The target is a bacterial protein containing a cupin 2 conserved barrel domain. The site our antibody Fv addresses consists mostly of loops, with a few residues from neighbouring strands.

Target sequence: MNLVKITAGPDGKSLFQDTPITLTDKGKFGRFSDLQVVPGFMFREASADYASGWHVVPNPVYLIFLSGQVEITVGTGEKRVFGAGSVIYADDMVGEGHSTRSVSSDPVQSILINLPVKA

Starting Fv: VH: EVQLVQSGAEVKKPGSSVKVSCKASGYTLSDYPISWVRQAPGQGLEWMGEILLFWDTIYYAQKFQGRVTITADESTSTAYMELSSLRSEDTAVYYCARGHPDDRFVLGYWGQGTLVTVSS VL: NFMLTQPHSVSESPGKTVTISCTRSSGSITSGTVQWYQQRPGSAPTTVIYRDSNRASGVPDRFSGSIDSSSNSASLTISGLKTEDEADYYCQSRDSRVKTFVFGGGTKLTVL

This is the structural model for those sequences.
């Protein structure tokens, strides 16, 4: 199970980082990650013509895609397409950030989880 | 059509406060950051701060930290900038500006400006 | 924090080419993108160039932006200069570490 991180590198340019999620066997109930406590979550729907523009995130955020597809461009110039089943963790709070645009004809549906900024 | 319409000119005494409004239309206020920029007569542009409503976050320029308060009211689609303890050097045109749709670090749409004159 | 330094004024004749520089005082000019704004007297600024070299919508091809890493500067170049180009021009970049916007001091372009 893969988590894609979007983080600022040493030069301040955001980059993709593929991070495997460790799952532990819990018998008949399946395999689980460690418990993640979060403040809350929101359901989000973005139109097929959605484009964020370049931005940073002011706080760490999880984005879990349920339907539709987006293309994300990071500061290195790398582009990736994400769709249903993709899990992104973004904490590129400095630098140029990243840019997102819808690339599917259907609306993009996702779960957004804002995390607090650590003191 | 995106529009930012600011409140009218004001004349203030030293030591008082001013609150400038910026009513947004043609988009949802929380979709883009709103910055405040001032320009003293014959001088350049000076960034004061920004509000990111979607993220519930406000940044202030260090020079204005403690004197400026930026707020917004989504129900009226209006952002506000309040500057306290006014001095004669605060005489300026105050602008609100919205982030550009392609890059949020670009001030893509500007209000008409509000002249604030601080005189005794 | 860094500063962006522009010439106070430049002048040139119609039809000629003018270049306005924007030099960053500390850190690399490439560590943030550079925007250029035009301001006519009595009016709010408008975007001319964003992300170093992209023209804003409706801006003529004779406006161009560039970066010179060796001089740690950005430039706005206006070719085929017209009297309507007479305005103040500001460069801007962002200091992402302290989350601030930095403007250059501005350049008054006179078309003679």
């Amino acid at each position: 199970m893969n988590l894609v991180k979007i983080t600022a590198g040493p030069d301040g340019k955001s980059l993709f980082q593929d991070t495997p999620i460790t799952l532990t066997d819990k018998g008949k109930f399946g395999r689980f990650s460690d418990l993640q406590v979060v403040p809350g979550f929101m359901f989000r729907e973005a139109s097929a013509d959605y484009a964020s523009g370049w931005h940073v995130v002011p706080n760490p955020v999880y984005l879990i895609f349920l339907s539709g597809q987006v293309e994300i461009t990071v500061g290195t110039g790398e582009k990736r397409v994400f769709g249903a089943g993709s899990v992104i963790y973004a904490d590129d709070m400095v630098g140029e950030g990243h840019s997102t645009r819808s690339v599917s004809s259907d609306p993009v549906q996702s779960i957004l989880i804002n995390l607090p900024v650590k003191a | 059509e995106v529009q930012l319409v600011q409140s009218g000119a004001e004349v203030k005494k030293p030591g008082s406060s001013v609150k400038v409004s910026c009513k947004a239309s043609g988009y949802t206020l929380s979709d883009y950051p709103i910055s405040w920029v001032r320009q003293a007569p014959g001088q350049g542009l000076e960034w004061m701060g920004e509000i990111l409503l979607f993220w519930d976050t406000i940044y202030y320029a260090q020079k204005f930290q403690g004197r400026v308060t930026i707020t917004a009211d989504e129900s009226t689609s209006t952002a506000y900038m309040e500057l306290s303890s006014l001095r004669s050097e605060d005489t300026a045109v105050y602008y609100c500006a919205r982030g550009h749709p392609d890059d949020r670090f670009v001030l893509g749409y500007w209000g008409q400006g509000t002249l604030v004159t601080v005189s005794s | 924090n860094f500063m962006l330094t522009q010439p106070h004024s430049v002048s040139e004749s119609p039809g000629k080419t003018v270049t306005i520089s924007c030099t960053r005082s500390s850190g690399s000019i490439t560590s943030g993108t550079v925007q250029w704004y035009q301001q006519r007297p009595g009016s709010a600024p408008t975007t001319v160039i964003y992300r170093d070299s992209n023209r804003a919508s409706g801006v003529p091809d004779r406006f161009s932006g560039s970066i010179d890493s060796s001089s740690n500067s950005a430039s706005l170049t206006i070719s085929g200069l017209k009297t309507e180009d007479e305005a103040d021009y500001y460069c801007q970049s962002r200091d992402s570490r302290v989350k601030t916007f930095v403007f250059g001091g501005g350049t008054k372009l006179t078309v003679l």

Numbering runs sequentially along each chain and follows no antibody scheme. On the target, keep in view the loop from A51 to N59, the loop from M93 to E96, and the strand residues R44, V61, L112 and N114. Plausible as they may seem, all the structures and binding effects here are computed, not measured. We compare each mutant with the template, meaning the best design up to that point.

## Light-chain R97Y

Suppose someone claims that light-chain R97Y would impair recognition of the target. Is that true? It is not: recognition is predicted to improve.

In CDR-L3, the arginine has no lasting contact with the target, whereas the tyrosine rests against target V94. Valine offers only a small hydrocarbon surface, which probably suits an uncharged neighbour better than a flexible, charged one. R97Y joins the template.

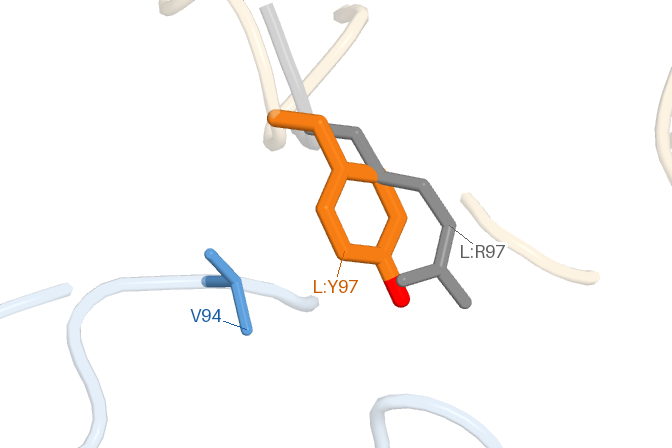
Light-chain R97Y beside target V94, with the old side chain in gray, the new one in orange and the target in blue. Only one of the repeated predictions is pictured each time, with dashes for its possible hydrogen bonds; the text goes by what most predictions agree on, which may be fewer bonds.

## Heavy-chain D103Q

Would the heavy-chain D103Q mutant bind more weakly than the template, or more strongly? Far more weakly, the prediction says.

This CDR-H3 aspartate lies against target W54. With glutamine, the complex cannot be modelled with confidence, so we have no new contacts to inspect. The short, charged side chain may help hold the loop in shape, but its contact with W54 does not by itself explain so large a loss.

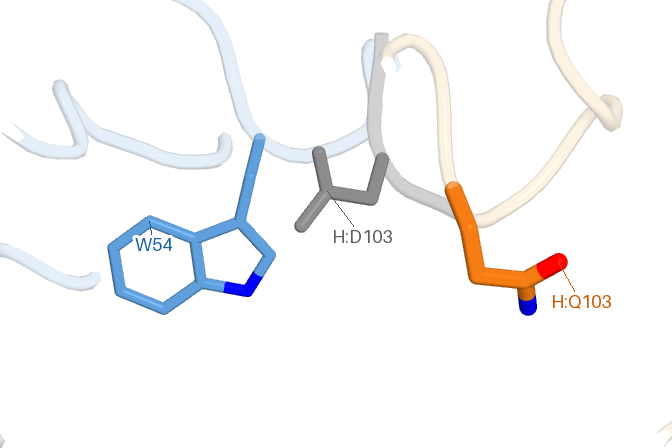
Heavy-chain D103Q, laid onto the template's pose, with target W54.

## Light-chain K99I

Does light-chain K99I make this Fv a weaker binder? Yes, it is predicted to be much weaker.

In the template, this CDR-L3 lysine hydrogen-bonds to the backbone of target M93. Isoleucine is shorter, branched and unable to donate a side-chain hydrogen bond, and the mutant has no reliable placement on the target. Losing that polar link is a reasonable explanation, though a change in loop shape could contribute.

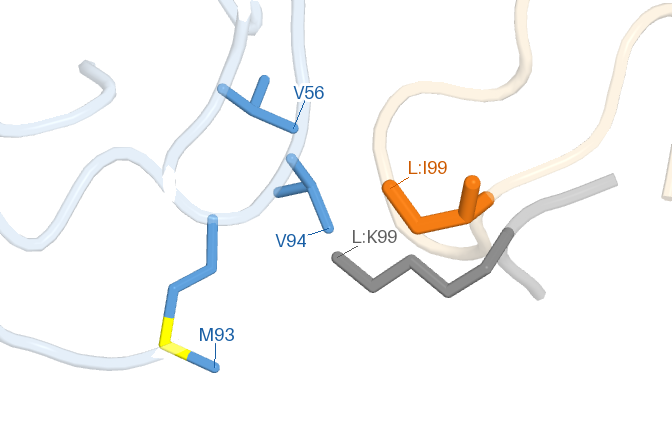
Light-chain K99I with target V56, M93 and V94.

## Heavy-chain R104K with light-chain Y97F

Is the mutant combining heavy-chain R104K and light-chain Y97F an improvement over the template? No, it is a step backward in predicted binding.

Heavy-chain R104 hydrogen-bonds to the backbone of target S52, pairs its own backbone with that of W54, and lies against S52, W54 and H55. Light-chain Y97 touches target V94. Both substitutions look mild, since lysine keeps the charge and phenylalanine keeps the ring, yet the mutant's binding geometry is uncertain. Because they arrive together, we cannot assign the loss to either.

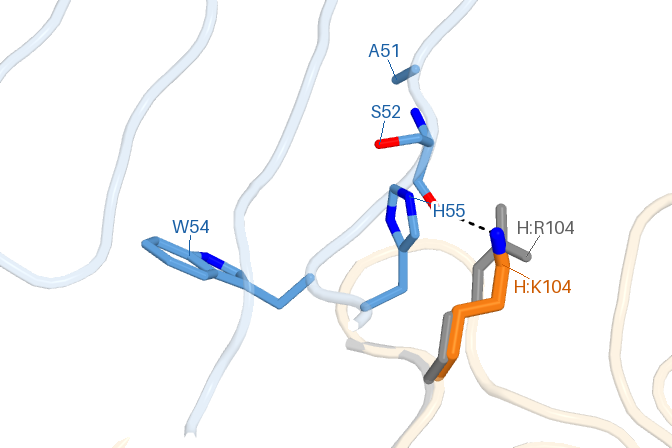
Heavy-chain R104K with target A51, S52, W54 and H55.

## Heavy-chain D102E

What is the verdict on heavy-chain D102E? Neutral, as far as computed binding goes.

Aspartate and glutamate make the same main-chain hydrogen bond from CDR-H3 to the backbone of target W54. That bond does not use the side chain, which may be why an extra methylene with the same charge matters so little. The template keeps its aspartate.

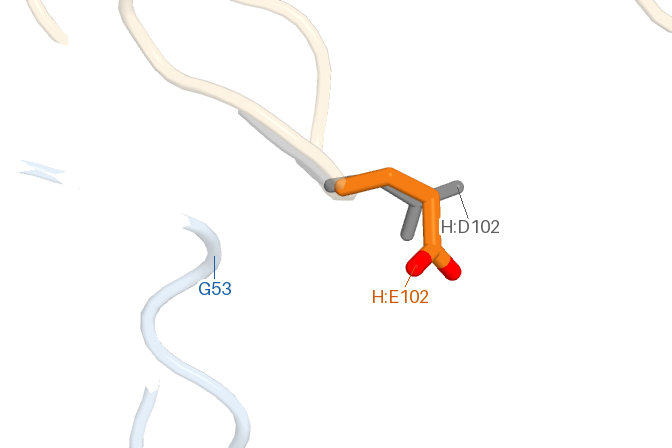
Heavy-chain D102E near target G53.

## Heavy-chain R104N

Is it true that heavy-chain R104N would impair recognition? No, modelled recognition improves.

Asparagine preserves the hydrogen bond to the backbone of target S52, the main-chain pairing with W54 and the contact with H55. It gives up the arginine's packing against S52 and W54, so a larger contact surface is not the explanation. Perhaps a compact, neutral side chain supplies the useful bonding with less flexibility to lose on binding. We carry R104N forward.

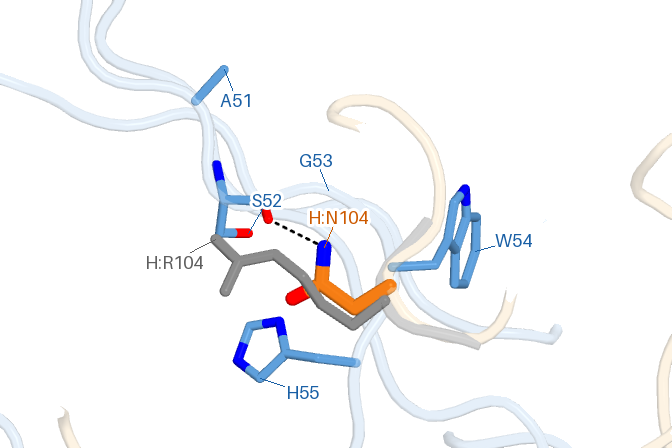
Heavy-chain R104N alongside target A51 through H55.

## Heavy-chain D102E with light-chain T33H

Would a mutant with heavy-chain D102E and light-chain T33H bind more weakly than the template, or more strongly? More strongly, by prediction.

Heavy-chain E102 retains the backbone bond to target W54. In CDR-L1, threonine simply touches target E96, while histidine both touches it and hydrogen-bonds to it. Meanwhile, light-chain R51 loses its salt bridge to E96. Since D102E alone is neutral in the earlier template, the histidine is the likelier source of the gain, although it is not tested by itself. Both substitutions enter the template.

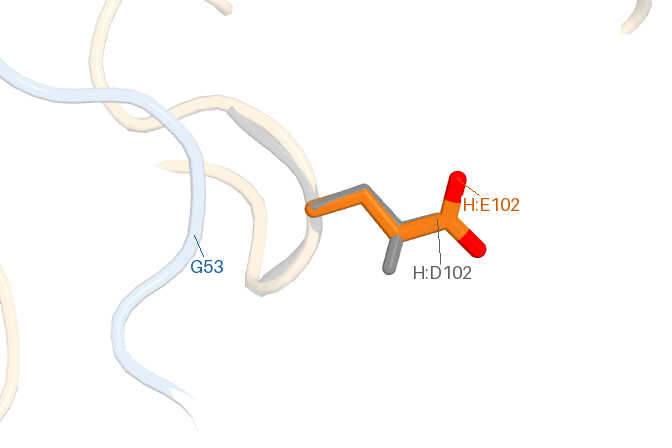
Heavy-chain D102E in the double mutant, near target G53.

## Heavy-chain Y32F

Does heavy-chain Y32F weaken the binder? No, predicted binding is essentially unchanged.

This CDR-H1 tyrosine only grazes target A51 and S52, and phenylalanine just brushes S52. The hydroxyl therefore seems dispensable at this edge of the site. Notice that the salt bridge between light-chain R51 and target E96 returns without any evident benefit. We keep the tyrosine.

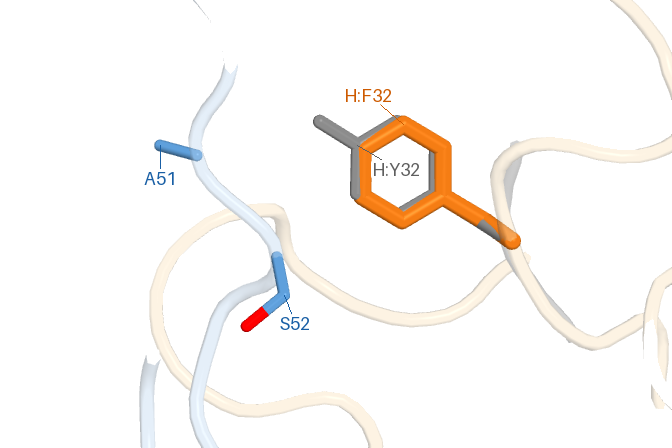
Heavy-chain Y32F with target A51 and S52.

## Heavy-chain E102R

Is heavy-chain E102R an improvement on the template? No, computed binding takes a long step backward.

The glutamate bonds to target W54 through its backbone, so you might expect any side chain to serve. Yet with arginine, no dependable bound arrangement emerges. Both acidic residues work here, which suggests that the reversed charge or the extra bulk is at fault, possibly because the target's own R101 lies nearby.

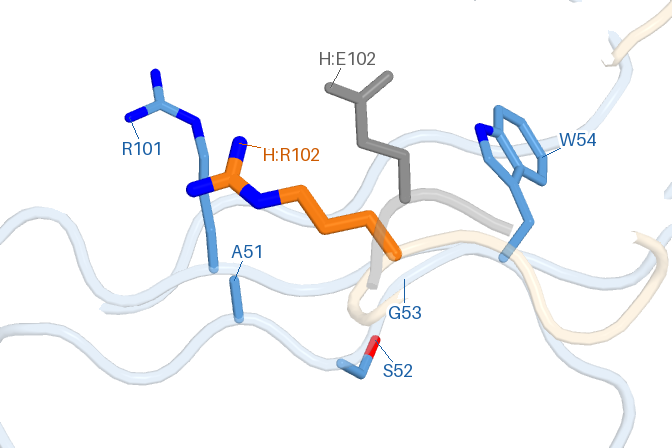
Heavy-chain E102R, laid onto the template's pose, with target A51 through W54 and target R101.

## Light-chain Y97L

How should we judge light-chain Y97L? Its predicted effect is neutral.

Tyrosine sits against target V94, while leucine hardly reaches it. This refines our reading of R97Y: if leucine does about as well with so little contact, the aromatic ring is unlikely to be essential. Having an uncharged, fairly hydrophobic residue in place of arginine may matter more. Y97 stays in the template.

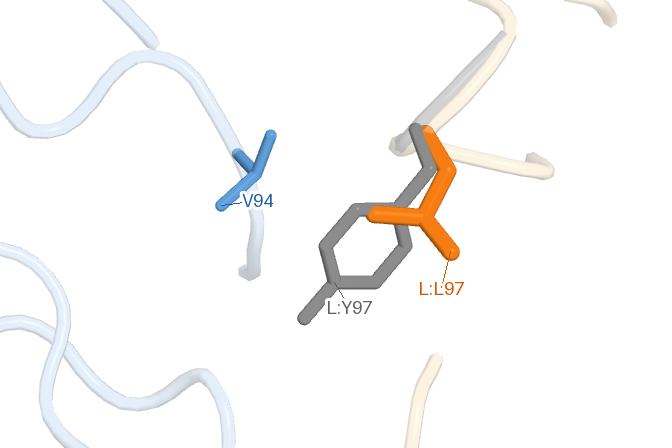
Light-chain Y97L beside target V94.

## Light-chain H33R

Light-chain H33R would impair recognition of the target: true or false? False, as recognition is expected to hold steady.

The histidine's hydrogen bond and packing with target E96 give way to a salt bridge, and light-chain R51 also regains its bridge to E96. However, the new arginine comes close to the positively charged target K13. Attraction and repulsion may roughly cancel, so always look at the charges surrounding a salt bridge. The template retains histidine.

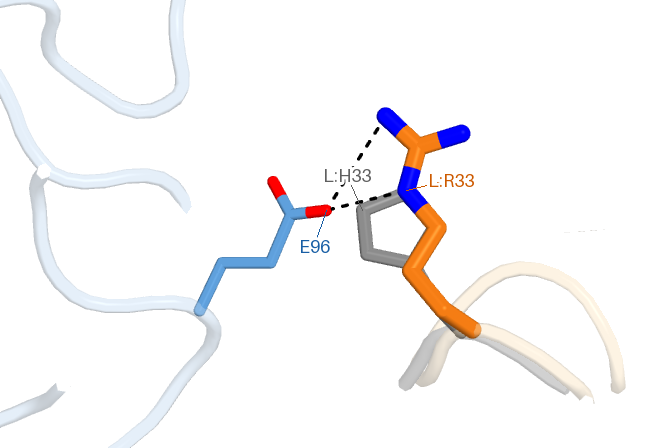
Light-chain H33R with target E96.

## Light-chain S96I

Would light-chain S96I give weaker or stronger binding than the template? Probably neither, since the two are modelled as roughly equal.

This CDR-L3 serine touches target V94 and G95 and hydrogen-bonds to the G95 backbone. Isoleucine loses V94 but still touches G95, bonding to it through the main chain. Elsewhere, light-chain R94 gains a hydrogen bond to the G95 backbone, heavy-chain F105 meets target W54, heavy-chain W55 trades target V61 for N59, and light-chain H33 stops packing against E96. These shifts appear to balance, and the serine stays.

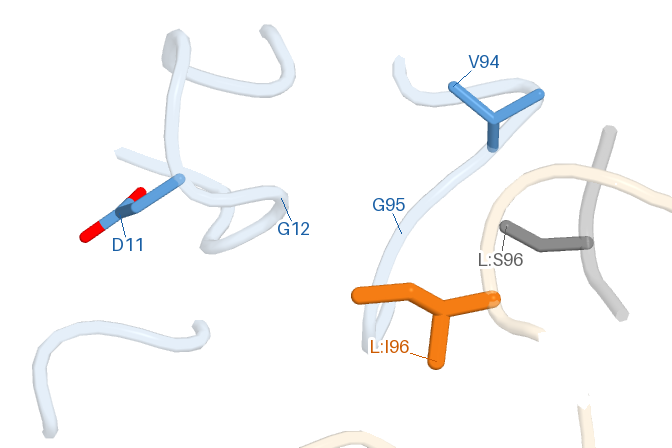
Light-chain S96I with target D11, G12, V94 and G95.

## Heavy-chain N104P

Does heavy-chain N104P make for a weaker binder? Yes, predicted binding falls sharply.

The asparagine bonds to the backbones of target S52 and W54 and rests against H55, whereas the proline mutant cannot be placed with any certainty. Proline has neither a backbone amide hydrogen nor a polar side chain, and its ring restricts the main chain. It probably disrupts the pairing that arginine and asparagine both support.

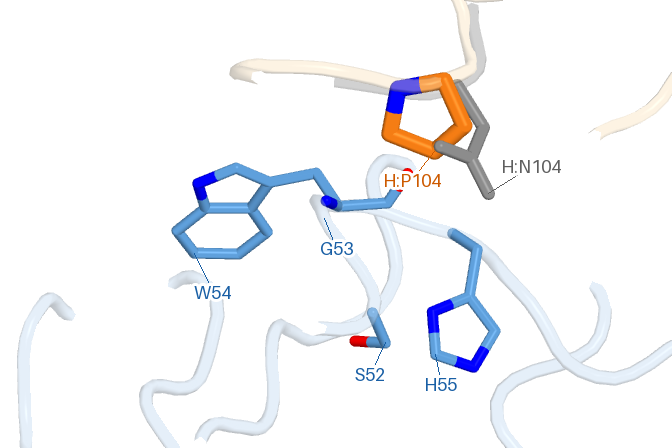
Heavy-chain N104P, laid onto the template's pose, with target S52 through H55.

## Heavy-chain W55L with light-chain Y97L

Do heavy-chain W55L and light-chain Y97L together improve on the template? No, they are predicted to be a major setback.

In CDR-H2, the tryptophan spreads across target V57, P58 and V61. Leucine keeps P58 and touches target H55, but leaves the valines. Light-chain L97 has no stable contact to replace the tyrosine's with V94, and heavy-chain N104 gains a hydrogen bond to the W54 backbone while losing H55.

Because Y97L alone is neutral in this same template, suspicion falls on W55L, though the substitutions could interact. Leucine is presumably too small to cover this hydrophobic patch.

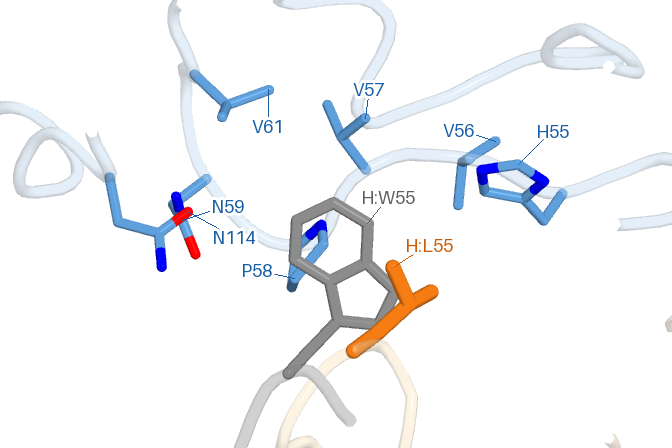
Heavy-chain W55L with target H55 through N59, V61 and N114.

## Light-chain R51L

What verdict would you give light-chain R51L? It is strongly detrimental to modelled binding.

This CDR-L2 arginine lies against target W54, while leucine makes no persistent contact. Light-chain H33 also loses its hold on target E96 and light-chain S96 slips off V94, although light-chain R94 gains a bond to the G95 backbone. Remember that the template already lacks the R51 salt bridge. The arginine's value more likely lies in meeting the tryptophan ring and supporting neighbouring contacts.

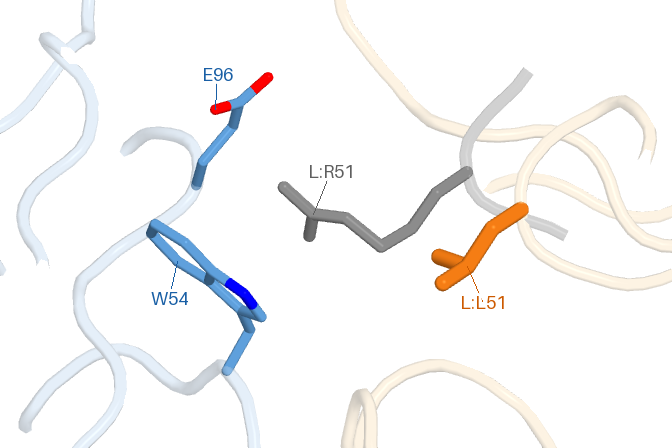
Light-chain R51L with target W54 and E96.

## Light-chain S96A

Would it be true to say that light-chain S96A impairs recognition? Yes, predicted recognition is impaired.

Alanine still touches target G95, but loses the serine's contact with V94 and its hydrogen bond to the G95 backbone. Light-chain R94 gains a bond to G95, apparently without making up the difference. Compare isoleucine, which also loses V94 yet keeps a hydrogen bond to G95 and holds level. That bond may be what matters at this position, and the serine remains.

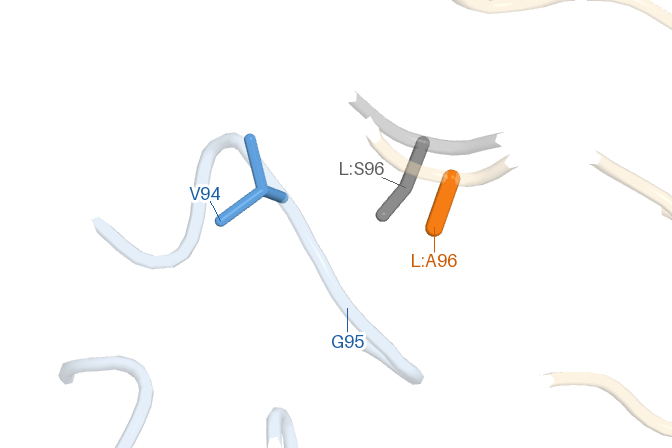
Light-chain S96A with target V94 and G95.

## What the target asks of a binder

The best design of the series carries heavy-chain D102E and R104N with light-chain T33H and R97Y. It is predicted to bind far better than the starting Fv, and its interface is modelled with confidence.

Its sequence: VH: EVQLVQSGAEVKKPGSSVKVSCKASGYTLSDYPISWVRQAPGQGLEWMGEILLFWDTIYYAQKFQGRVTITADESTSTAYMELSSLRSEDTAVYYCARGHPEDNFVLGYWGQGTLVTVSS VL: NFMLTQPHSVSESPGKTVTISCTRSSGSITSGHVQWYQQRPGSAPTTVIYRDSNRASGVPDRFSGSIDSSSNSASLTISGLKTEDEADYYCQSRDSYVKTFVFGGGTKLTVL

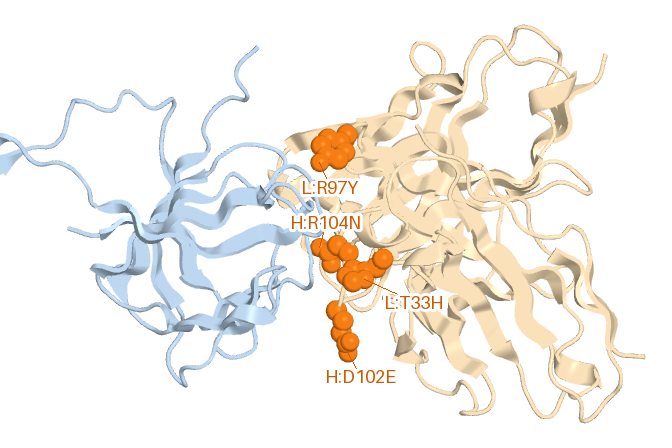
The whole final complex, with the target in pale blue, the binder in pale orange and the side chains that differ from the start as orange spheres.

Along target S52 to V56, the predictions favor a CDR-H3 that pairs backbone to backbone through heavy-chain positions 101, 102 and 104, with F105 resting on target H55 and V56. They prefer either acidic residue at heavy-chain 102, aspartate over glutamine at 103, and a compact, polar asparagine at 104. Nearby, they favor a broad tryptophan at heavy-chain 55 to cover target V57, P58 and V61, and arginine at light-chain 51 against target W54.

Along target M93 to E96, the predictions favor lysine at light-chain 99 to reach the M93 backbone, and a residue at light-chain 96 that keeps a hydrogen bond to G95. Tyrosine or leucine suits light-chain 97 near V94, and histidine or arginine at light-chain 33 provides a polar partner for E96.

They argue against arginine at heavy-chain 102, proline at heavy-chain 104, alanine at light-chain 96, aliphatic replacements for light-chain R51 or K99, and probably a smaller side chain at heavy-chain 55.